# Side-chain swaps in a nanobody against ribonuclease P protein

A surface that mixes aromatic rings, exposed backbone and scattered charges poses a chemical problem: a binder must cover the nonpolar parts without stranding the polar ones. Here that surface belonged to the ribonuclease P protein component of Buchnera aphidicola, and the binder was a nanobody. All structures and effects on binding reported here were computed rather than measured.

Target sequence: MNKNYFFSKKLRLLNYVDINKVYKNHSFFRIKAFQMIILSRLSYLEYPRLCINISKKYIKLSCDRNRIKRLVRESFRKLQYDLIKMDYIILFTSNISNISNIILNRNLGNLWNYYVFPNY

Starting nanobody: QVQLQESGGGLVQAGGSLRLSCAASGSTFGDYLFGWYRQAPGKQRELVAVIGGRLIQYADSVKGRFTISRDNAKNTVYLQMDSLRPEDTAVYYCNAIPRRGPPGGYWGQGTQVTVSS

A model of the two together, with the target as the first chain:
């Protein structure tokens, strides 16, 4: 069966009970790098899910928030079959709106790679 | 598909050391994310340490005292526990999460660690 790499609806962590579980009860400890934090919790689903939390406190323009959300979703969907099957929340700890798409994509790839299964 | 066998638990005085081992048999060793968890009586099971490709993490309560490592030649994951404290007393469990297989992975039977004051 051919794999699709869409950011389909099932990959969206939307239920706030489940979101709250990730905030309160991580299965793995947070990864903090590149002015971002990843929280994660085993969900026992057959696929990973993603919630993106961008504070207006740090990134004030909606166009910048939408650009960053798009890049996060793009990096996540491409890795959906290689990531550990967890619920993920990505947080931002500062204003990164002036970081280029190329640098942000590279930083996201390095960040997600902590959660990619090792290869031999 | 992987079977996990923990060993190395026991009774030790505070300040002492123990080394837990988790021998993995069955499928390939490298396709798993390994973790050590612990559960004290009346408490929820908590993550202690995890090791995978680039992912090596520790609970804040054990950082600087515990070290997770793996030996691919022996198909074994280790937890070196130094400067043990009475609050480290728990049953310690090995967990292996596969790329393909049950999402929560496989669990060992647990090994008791008791730290006396």
């Amino acid at each position: 069966m051919n794999k699709n790499y869409f950011f389909s609806k099932k990959l969206r962590l939307l239920n706030y009970v489940d979101i709250n579980k990730v905030y309160k009860n991580h299965s793995f400890f947070r990864i903090k790098a590149f002015q971002m934090i990843i929280l994660s919790r085993l969900s026992y689903l057959e696929y990973p899910r993603l919630c993106i939390n961008i504070s207006k406190k740090y990134i004030k323009l909606s166009c910048d928030r939408n650009r960053i959300k798009r890049l996060v979703r793009e990096s996540f969907r491409k890795l959906q079959y290689d990531l550990i099957k967890m619920d993920y929340i990505i947080l931002f700890t500062s204003n990164i709106s002036n970081i280029s798409n190329i640098i942000l994509n590279r930083n996201l790839g390095n960040l997600w790679n902590y959660y990619v299964f090792p290869n031999y | 598909q992987v079977q996990l066998q923990e060993s190395g638990g026991g009774l030790v005085q505070a300040g002492g050391s123990l080394r837990l081992s988790c021998a993995a048999s069955g499928s390939t060793f490298g396709d798993y994310l390994f973790g050590w968890y612990r559960q004290a009586p009346g408490k929820q099971r908590e993550l202690v340490a995890v090791i995978g490709g680039r992912l090596i993490q520790y609970a804040d309560s054990v950082k600087g005292r515990f070290t997770i490592s793996r030996d691919n030649a022996k198909n074994t994951v280790y937890l070196q526990m130094d400067s043990l404290r009475p609050e480290d007393t728990a049953v310690y469990y090995c967990n292996a999460i596969p790329r393909r297989g049950p999402p929560g992975g496989y669990w060992g039977q647990g090994t008791q660690v008791t730290v006396s004051s």

Numbering runs sequentially along each chain, without an antibody scheme. Each candidate carried one swap in the nanobody and was compared with the parent sequence, the best design up to that point.

## Y58→F

Y58→F in CDR2 was predicted to be harmless, and the parent sequence was kept. Neither ring made steady contact with the target, so the tyrosine hydroxyl apparently contributed little.

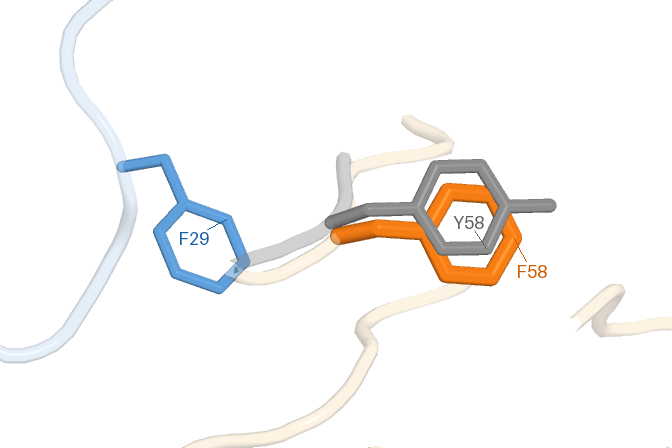
Y58→F near target F29, with the old side chain in gray, the new one in orange and target residues in blue. Only one of the repeated predictions is pictured each time, with dashes for its possible hydrogen bonds; only those that persist from model to model count as bonds in the text.

## G52→E

With G52→E in CDR2, the modelled interaction got much weaker. Glycine had grazed target P118, whereas the glutamate candidate had no reliable pose. There may have been too little room for a side chain.

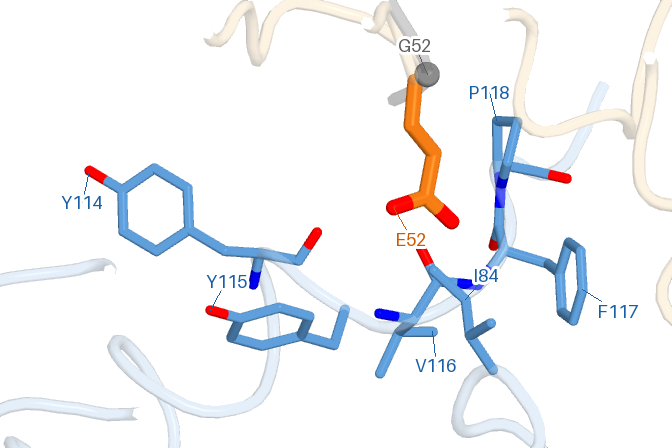
G52→E laid onto the earlier pose, with target I84 and Y114 through P118.

## D31→N

D31→N in CDR1 was expected to help, and this candidate became the parent sequence. Aspartate had lightly touched target F117, P118 and Y120; asparagine did the same and also reached N119. A neutral amide of similar size may have been easier to accommodate than a charge beside this largely nonpolar loop.

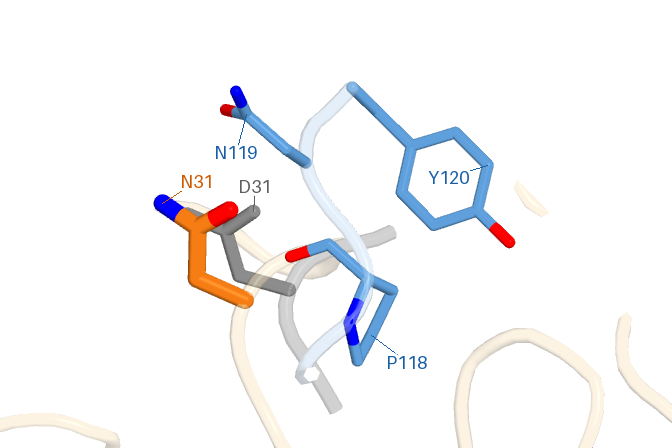
D31→N with target P118, N119 and Y120.

## Y58→R

The modelled interaction got stronger with Y58→R, which was carried forward alongside N31. Both the old and new CDR2 side chains only brushed target F28, so the contacts did not explain the gain.

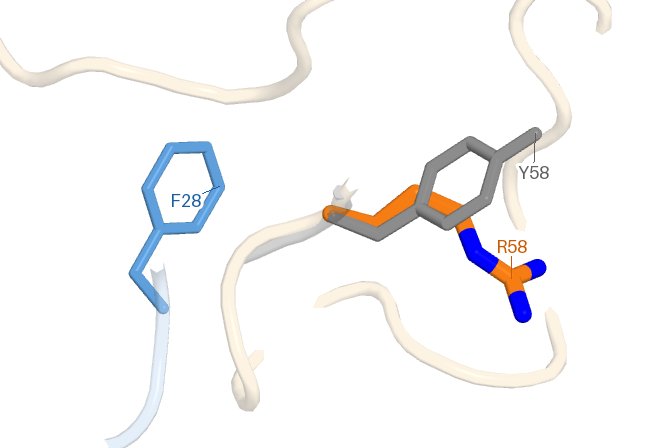
Y58→R beside target F28.

## R99→G

R99→G in CDR3 was predicted to be very harmful. Arginine had formed a salt bridge with target D82, hydrogen-bonded to the backbone of Y81 and packed against F117. Glycine offered only a backbone hydrogen bond to target K85, probably a poor substitute for a side chain combining charge, hydrogen-bond donors and a nonpolar stem.

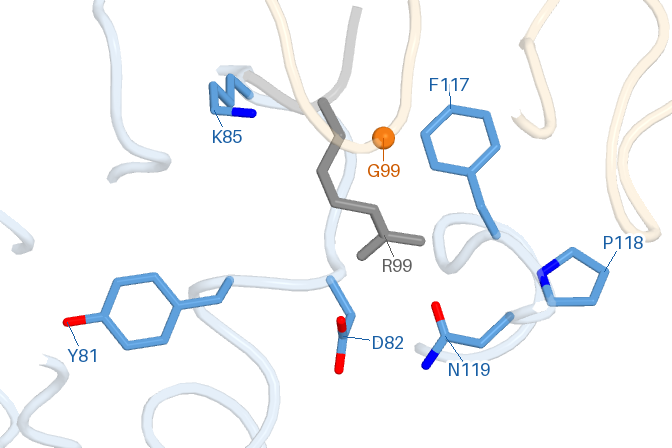
R99→G with target Y81, D82, K85 and F117.

## G105→D

G105→D, also in CDR3, was expected to hurt badly. Glycine had no steady target contact, while aspartate packed on target L42 and hydrogen-bonded to Y44. However, the pose shifted, and nanobody Y37 lost its own bond to Y44. The new contacts seemed to come at the expense of the existing arrangement.

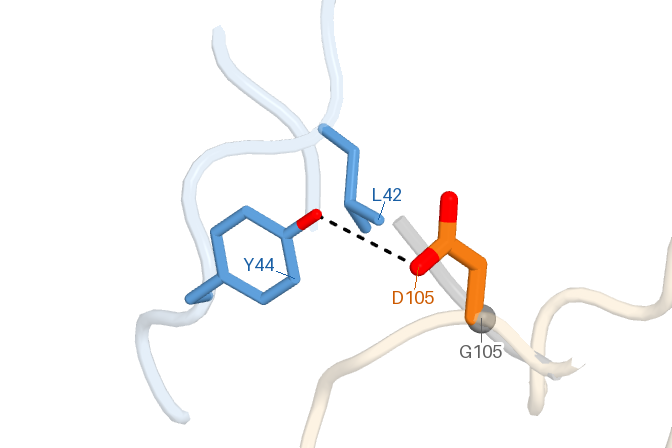
G105→D with target L42 and Y44, the old binder laid onto the new pose.

## N31→F

Swapping N31→F left the modelled interaction far weaker. Asparagine had skimmed target F117 through Y120, but phenylalanine merely grazed F117, and the bond from nanobody Y37 to target Y44 disappeared. Given the aspartate result, this CDR1 position appeared to suit a small, neutral, polar group.

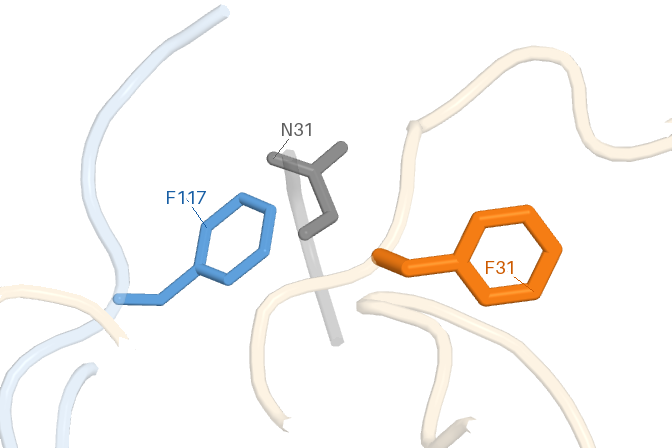
N31→F with target F117, the old binder laid onto the new pose.

## G53→L

G53→L in CDR2 was predicted to be harmful. Glycine had lain lightly against target V116 and P118, and leucine packed on P118, with further contacts appearing elsewhere. These gains did not account for the decline, although the loop may have needed glycine's backbone freedom.

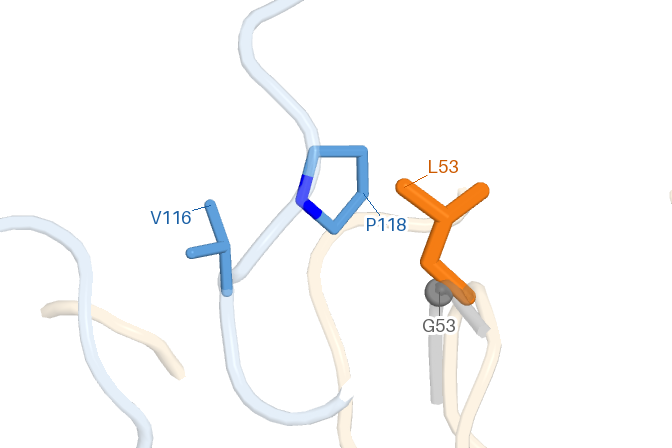
G53→L with target V116 and P118.

## L55→S

The CDR2 candidate L55→S had a much weaker modelled interaction. Leucine had packed against target F29 and Y115 while its backbone hydrogen-bonded to that of Y114. Serine simply rested on Y114. A short polar side chain presumably could neither fill the space between the rings nor hold the backbone in place.

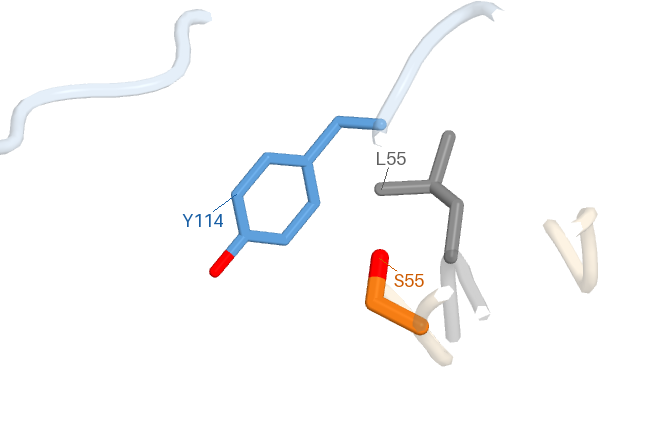
L55→S with target Y114, the old binder laid onto the new pose.

## L33→N

L33→N in CDR1 was expected to hurt severely. Leucine had packed on target I84, and with asparagine no dependable pose emerged. The two side chains are similar in size, so the likely cost was placing an amide against a nonpolar surface.

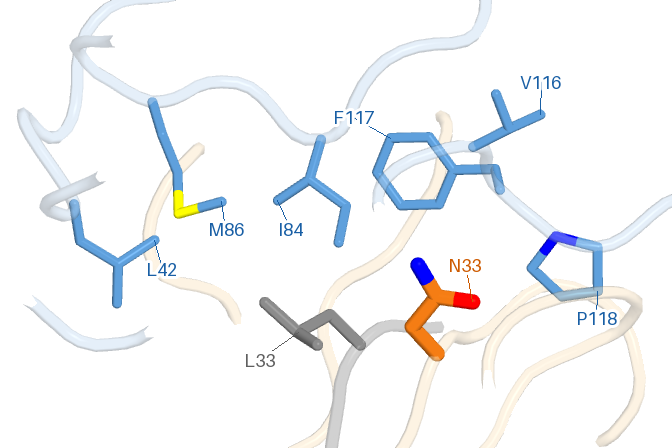
L33→N with target L42, I84, M86 and F117.

## Q57→R

Q57→R in CDR2 was predicted to be helpful, and it joined N31 and R58 in the parent sequence. Glutamine had packed on target F28; arginine kept that contact and added a hydrogen bond to the backbone of R30. Its greater reach plausibly made it easier to do both, although glutamine had made such a bond in some earlier models.

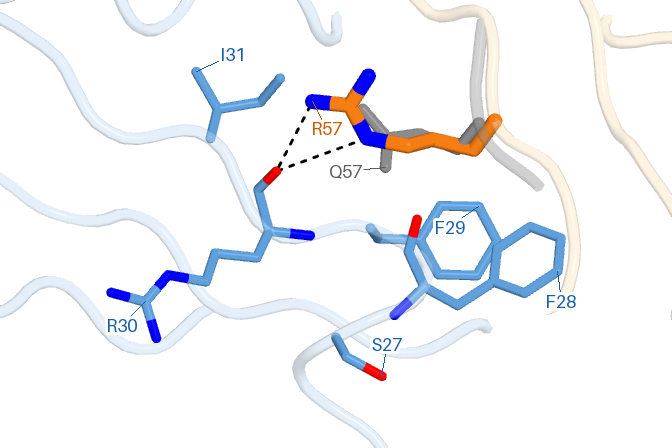
Q57→R with target F28, F29 and R30.

## L33→I

The modelled interaction got weaker with L33→I. Isoleucine retained leucine's contact with target I84 and added F28 and F117. Meanwhile, nanobody V50 lost its packing on target F29, and nanobody L55 its backbone bond to target Y114. Branching nearer the backbone may have unsettled CDR2, suggesting that shape mattered here as well as hydrophobicity.

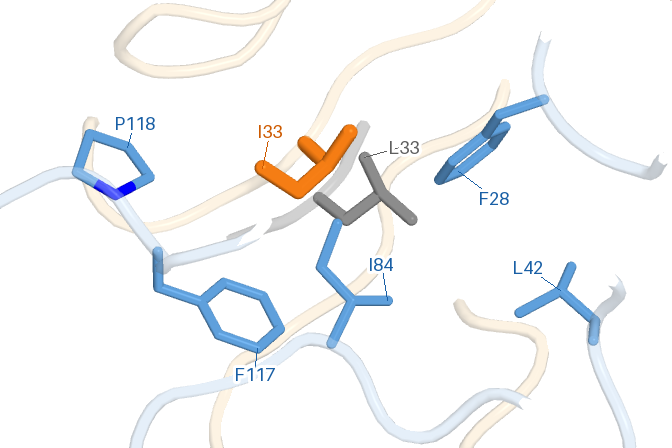
L33→I with target F28, I84 and F117.

## G105→D with R57 present

On the updated parent sequence, G105→D was again predicted to be very harmful. This time neither glycine nor aspartate touched the target steadily, yet nanobody N31, R54 and L55 lost contacts with target Y120, Y114 and Y115, respectively. Both results were consistent with an indirect effect, perhaps on the shape of CDR3.

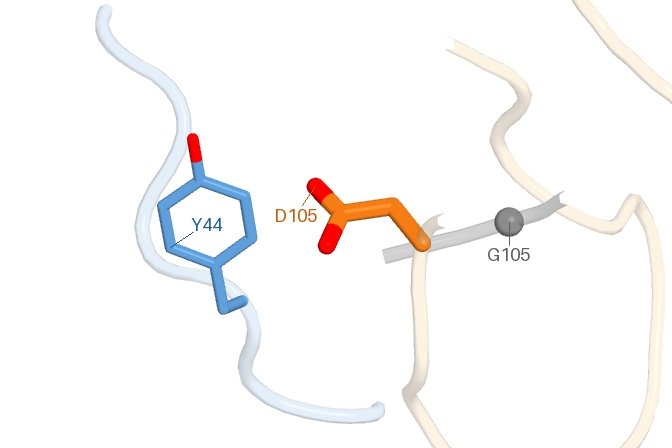
G105→D near target Y44.

## R99→G with R57 present

Repeating R99→G made the modelled interaction far weaker once more. Arginine's contacts with target Y81, D82 and F117 again gave way to a backbone bond with K85. Nanobody N31 and L55 also lost hydrogen bonds, suggesting that R99 steadied the wider interface.

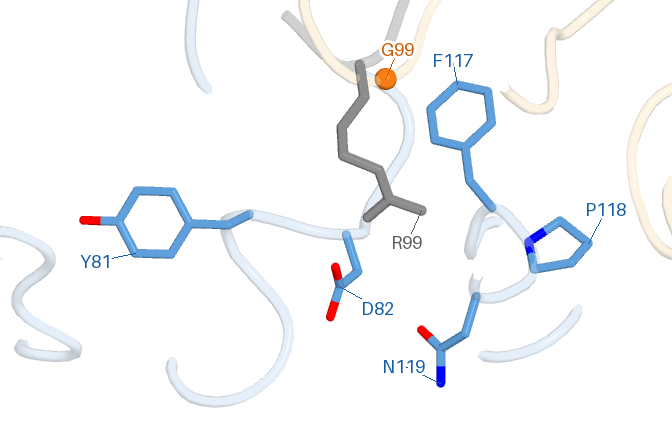
R99→G with target Y81, D82 and F117.

## R54→D

R54→D in CDR2 was expected to hurt greatly. Arginine had lain against target Y114, whereas aspartate found no steady partner, and the neighboring nanobody L55 lost its hold on target Y114 and Y115. A long cationic side chain probably suited the aromatic ring better than a short carboxylate.

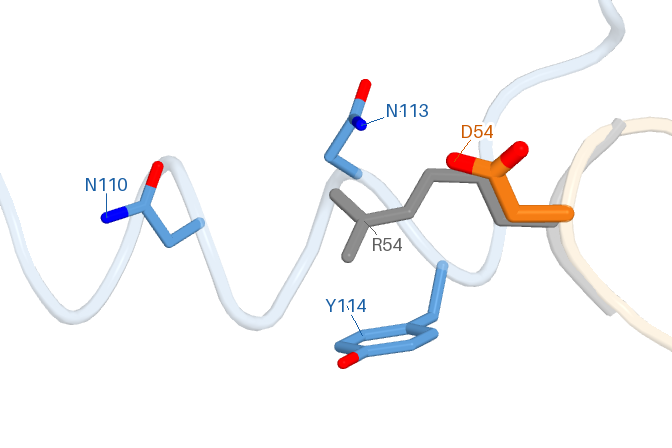
R54→D with target N110, N113 and Y114.

## G52→W

For G52→W, the modelled interaction was much weaker. Glycine had only grazed target P118 and Y120, while tryptophan packed on F29, I84, F117 and P118 and hydrogen-bonded to the backbone of Y114. Yet nanobody L55 lost its own bond to that backbone, and nanobody N31 its bond to target Y120. Like glutamate, tryptophan probably took up room needed for a close fit.

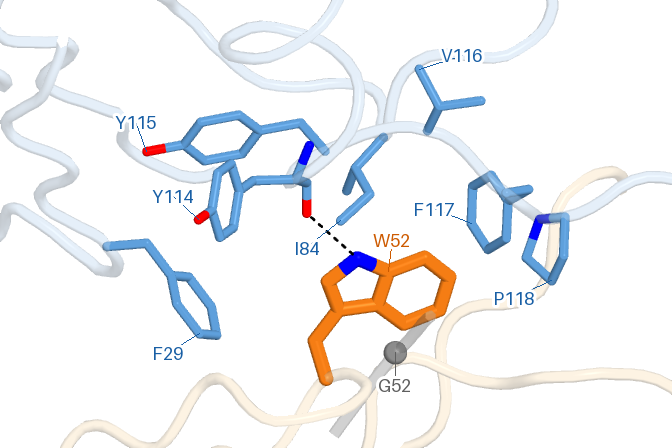
G52→W with target F29, I84, Y114, F117 and P118.

## G30→A

G30→A in CDR1 was predicted to be harmless, and the parent sequence stayed in place. Glycine had brushed target P118 and Y120; alanine packed on Y120. The added methyl group evidently fitted, but brought no clear advantage.

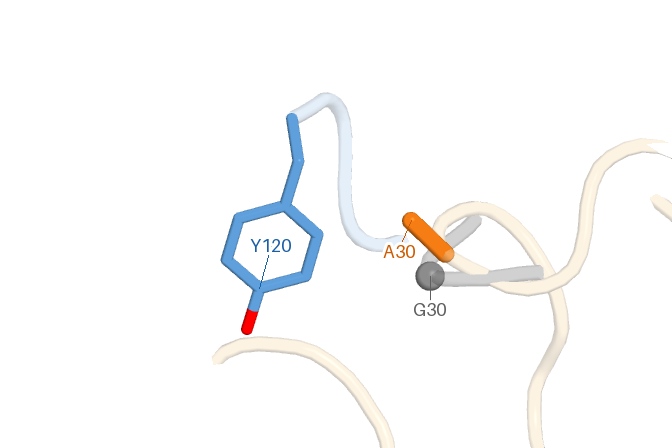
G30→A beside target Y120.

## The resulting design

The best design combined D31→N, Q57→R and Y58→R. Its predicted interaction was far stronger than that of the starting nanobody, although confidence in the modelled interface was moderate.

Final nanobody: QVQLQESGGGLVQAGGSLRLSCAASGSTFGNYLFGWYRQAPGKQRELVAVIGGRLIRRADSVKGRFTISRDNAKNTVYLQMDSLRPEDTAVYYCNAIPRRGPPGGYWGQGTQVTVSS

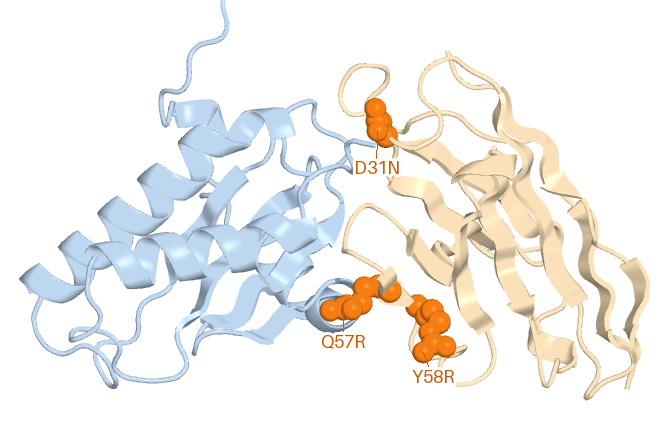
The final complex, with the target in pale blue, the nanobody in pale orange and the side chains changed from the start as orange spheres.

## What the target wants from a binder

The predictions favored nonpolar packing supported by well-placed polar contacts. Leucine suited nanobody position 33, against target I84, and position 55, between target F29 and Y115. Nanobody L47, V50 and A59 also packed on the target's F28 and F29 patch, while I97 met target L42 and P103 met target Y44 and L45, although these positions were never varied.

Arginine was favored at nanobody position 99 for target Y81, D82 and F117, at 54 for target Y114, and at 57 for target F28 and the R30 backbone. It was also preferred at 58, for unclear reasons. Position 31 favored a small neutral amide, which in the final model hydrogen-bonded to the backbone of target Y120.

The predictions argued for keeping glycine at nanobody positions 52, 53 and 105, and against polar replacements for the interface leucines, isoleucine at 33, a bulky ring at 31, or an acid at any position where one was tried. Extra contacts alone were a poor guide, particularly when they displaced existing ones such as the backbone bond between nanobody L55 and target Y114.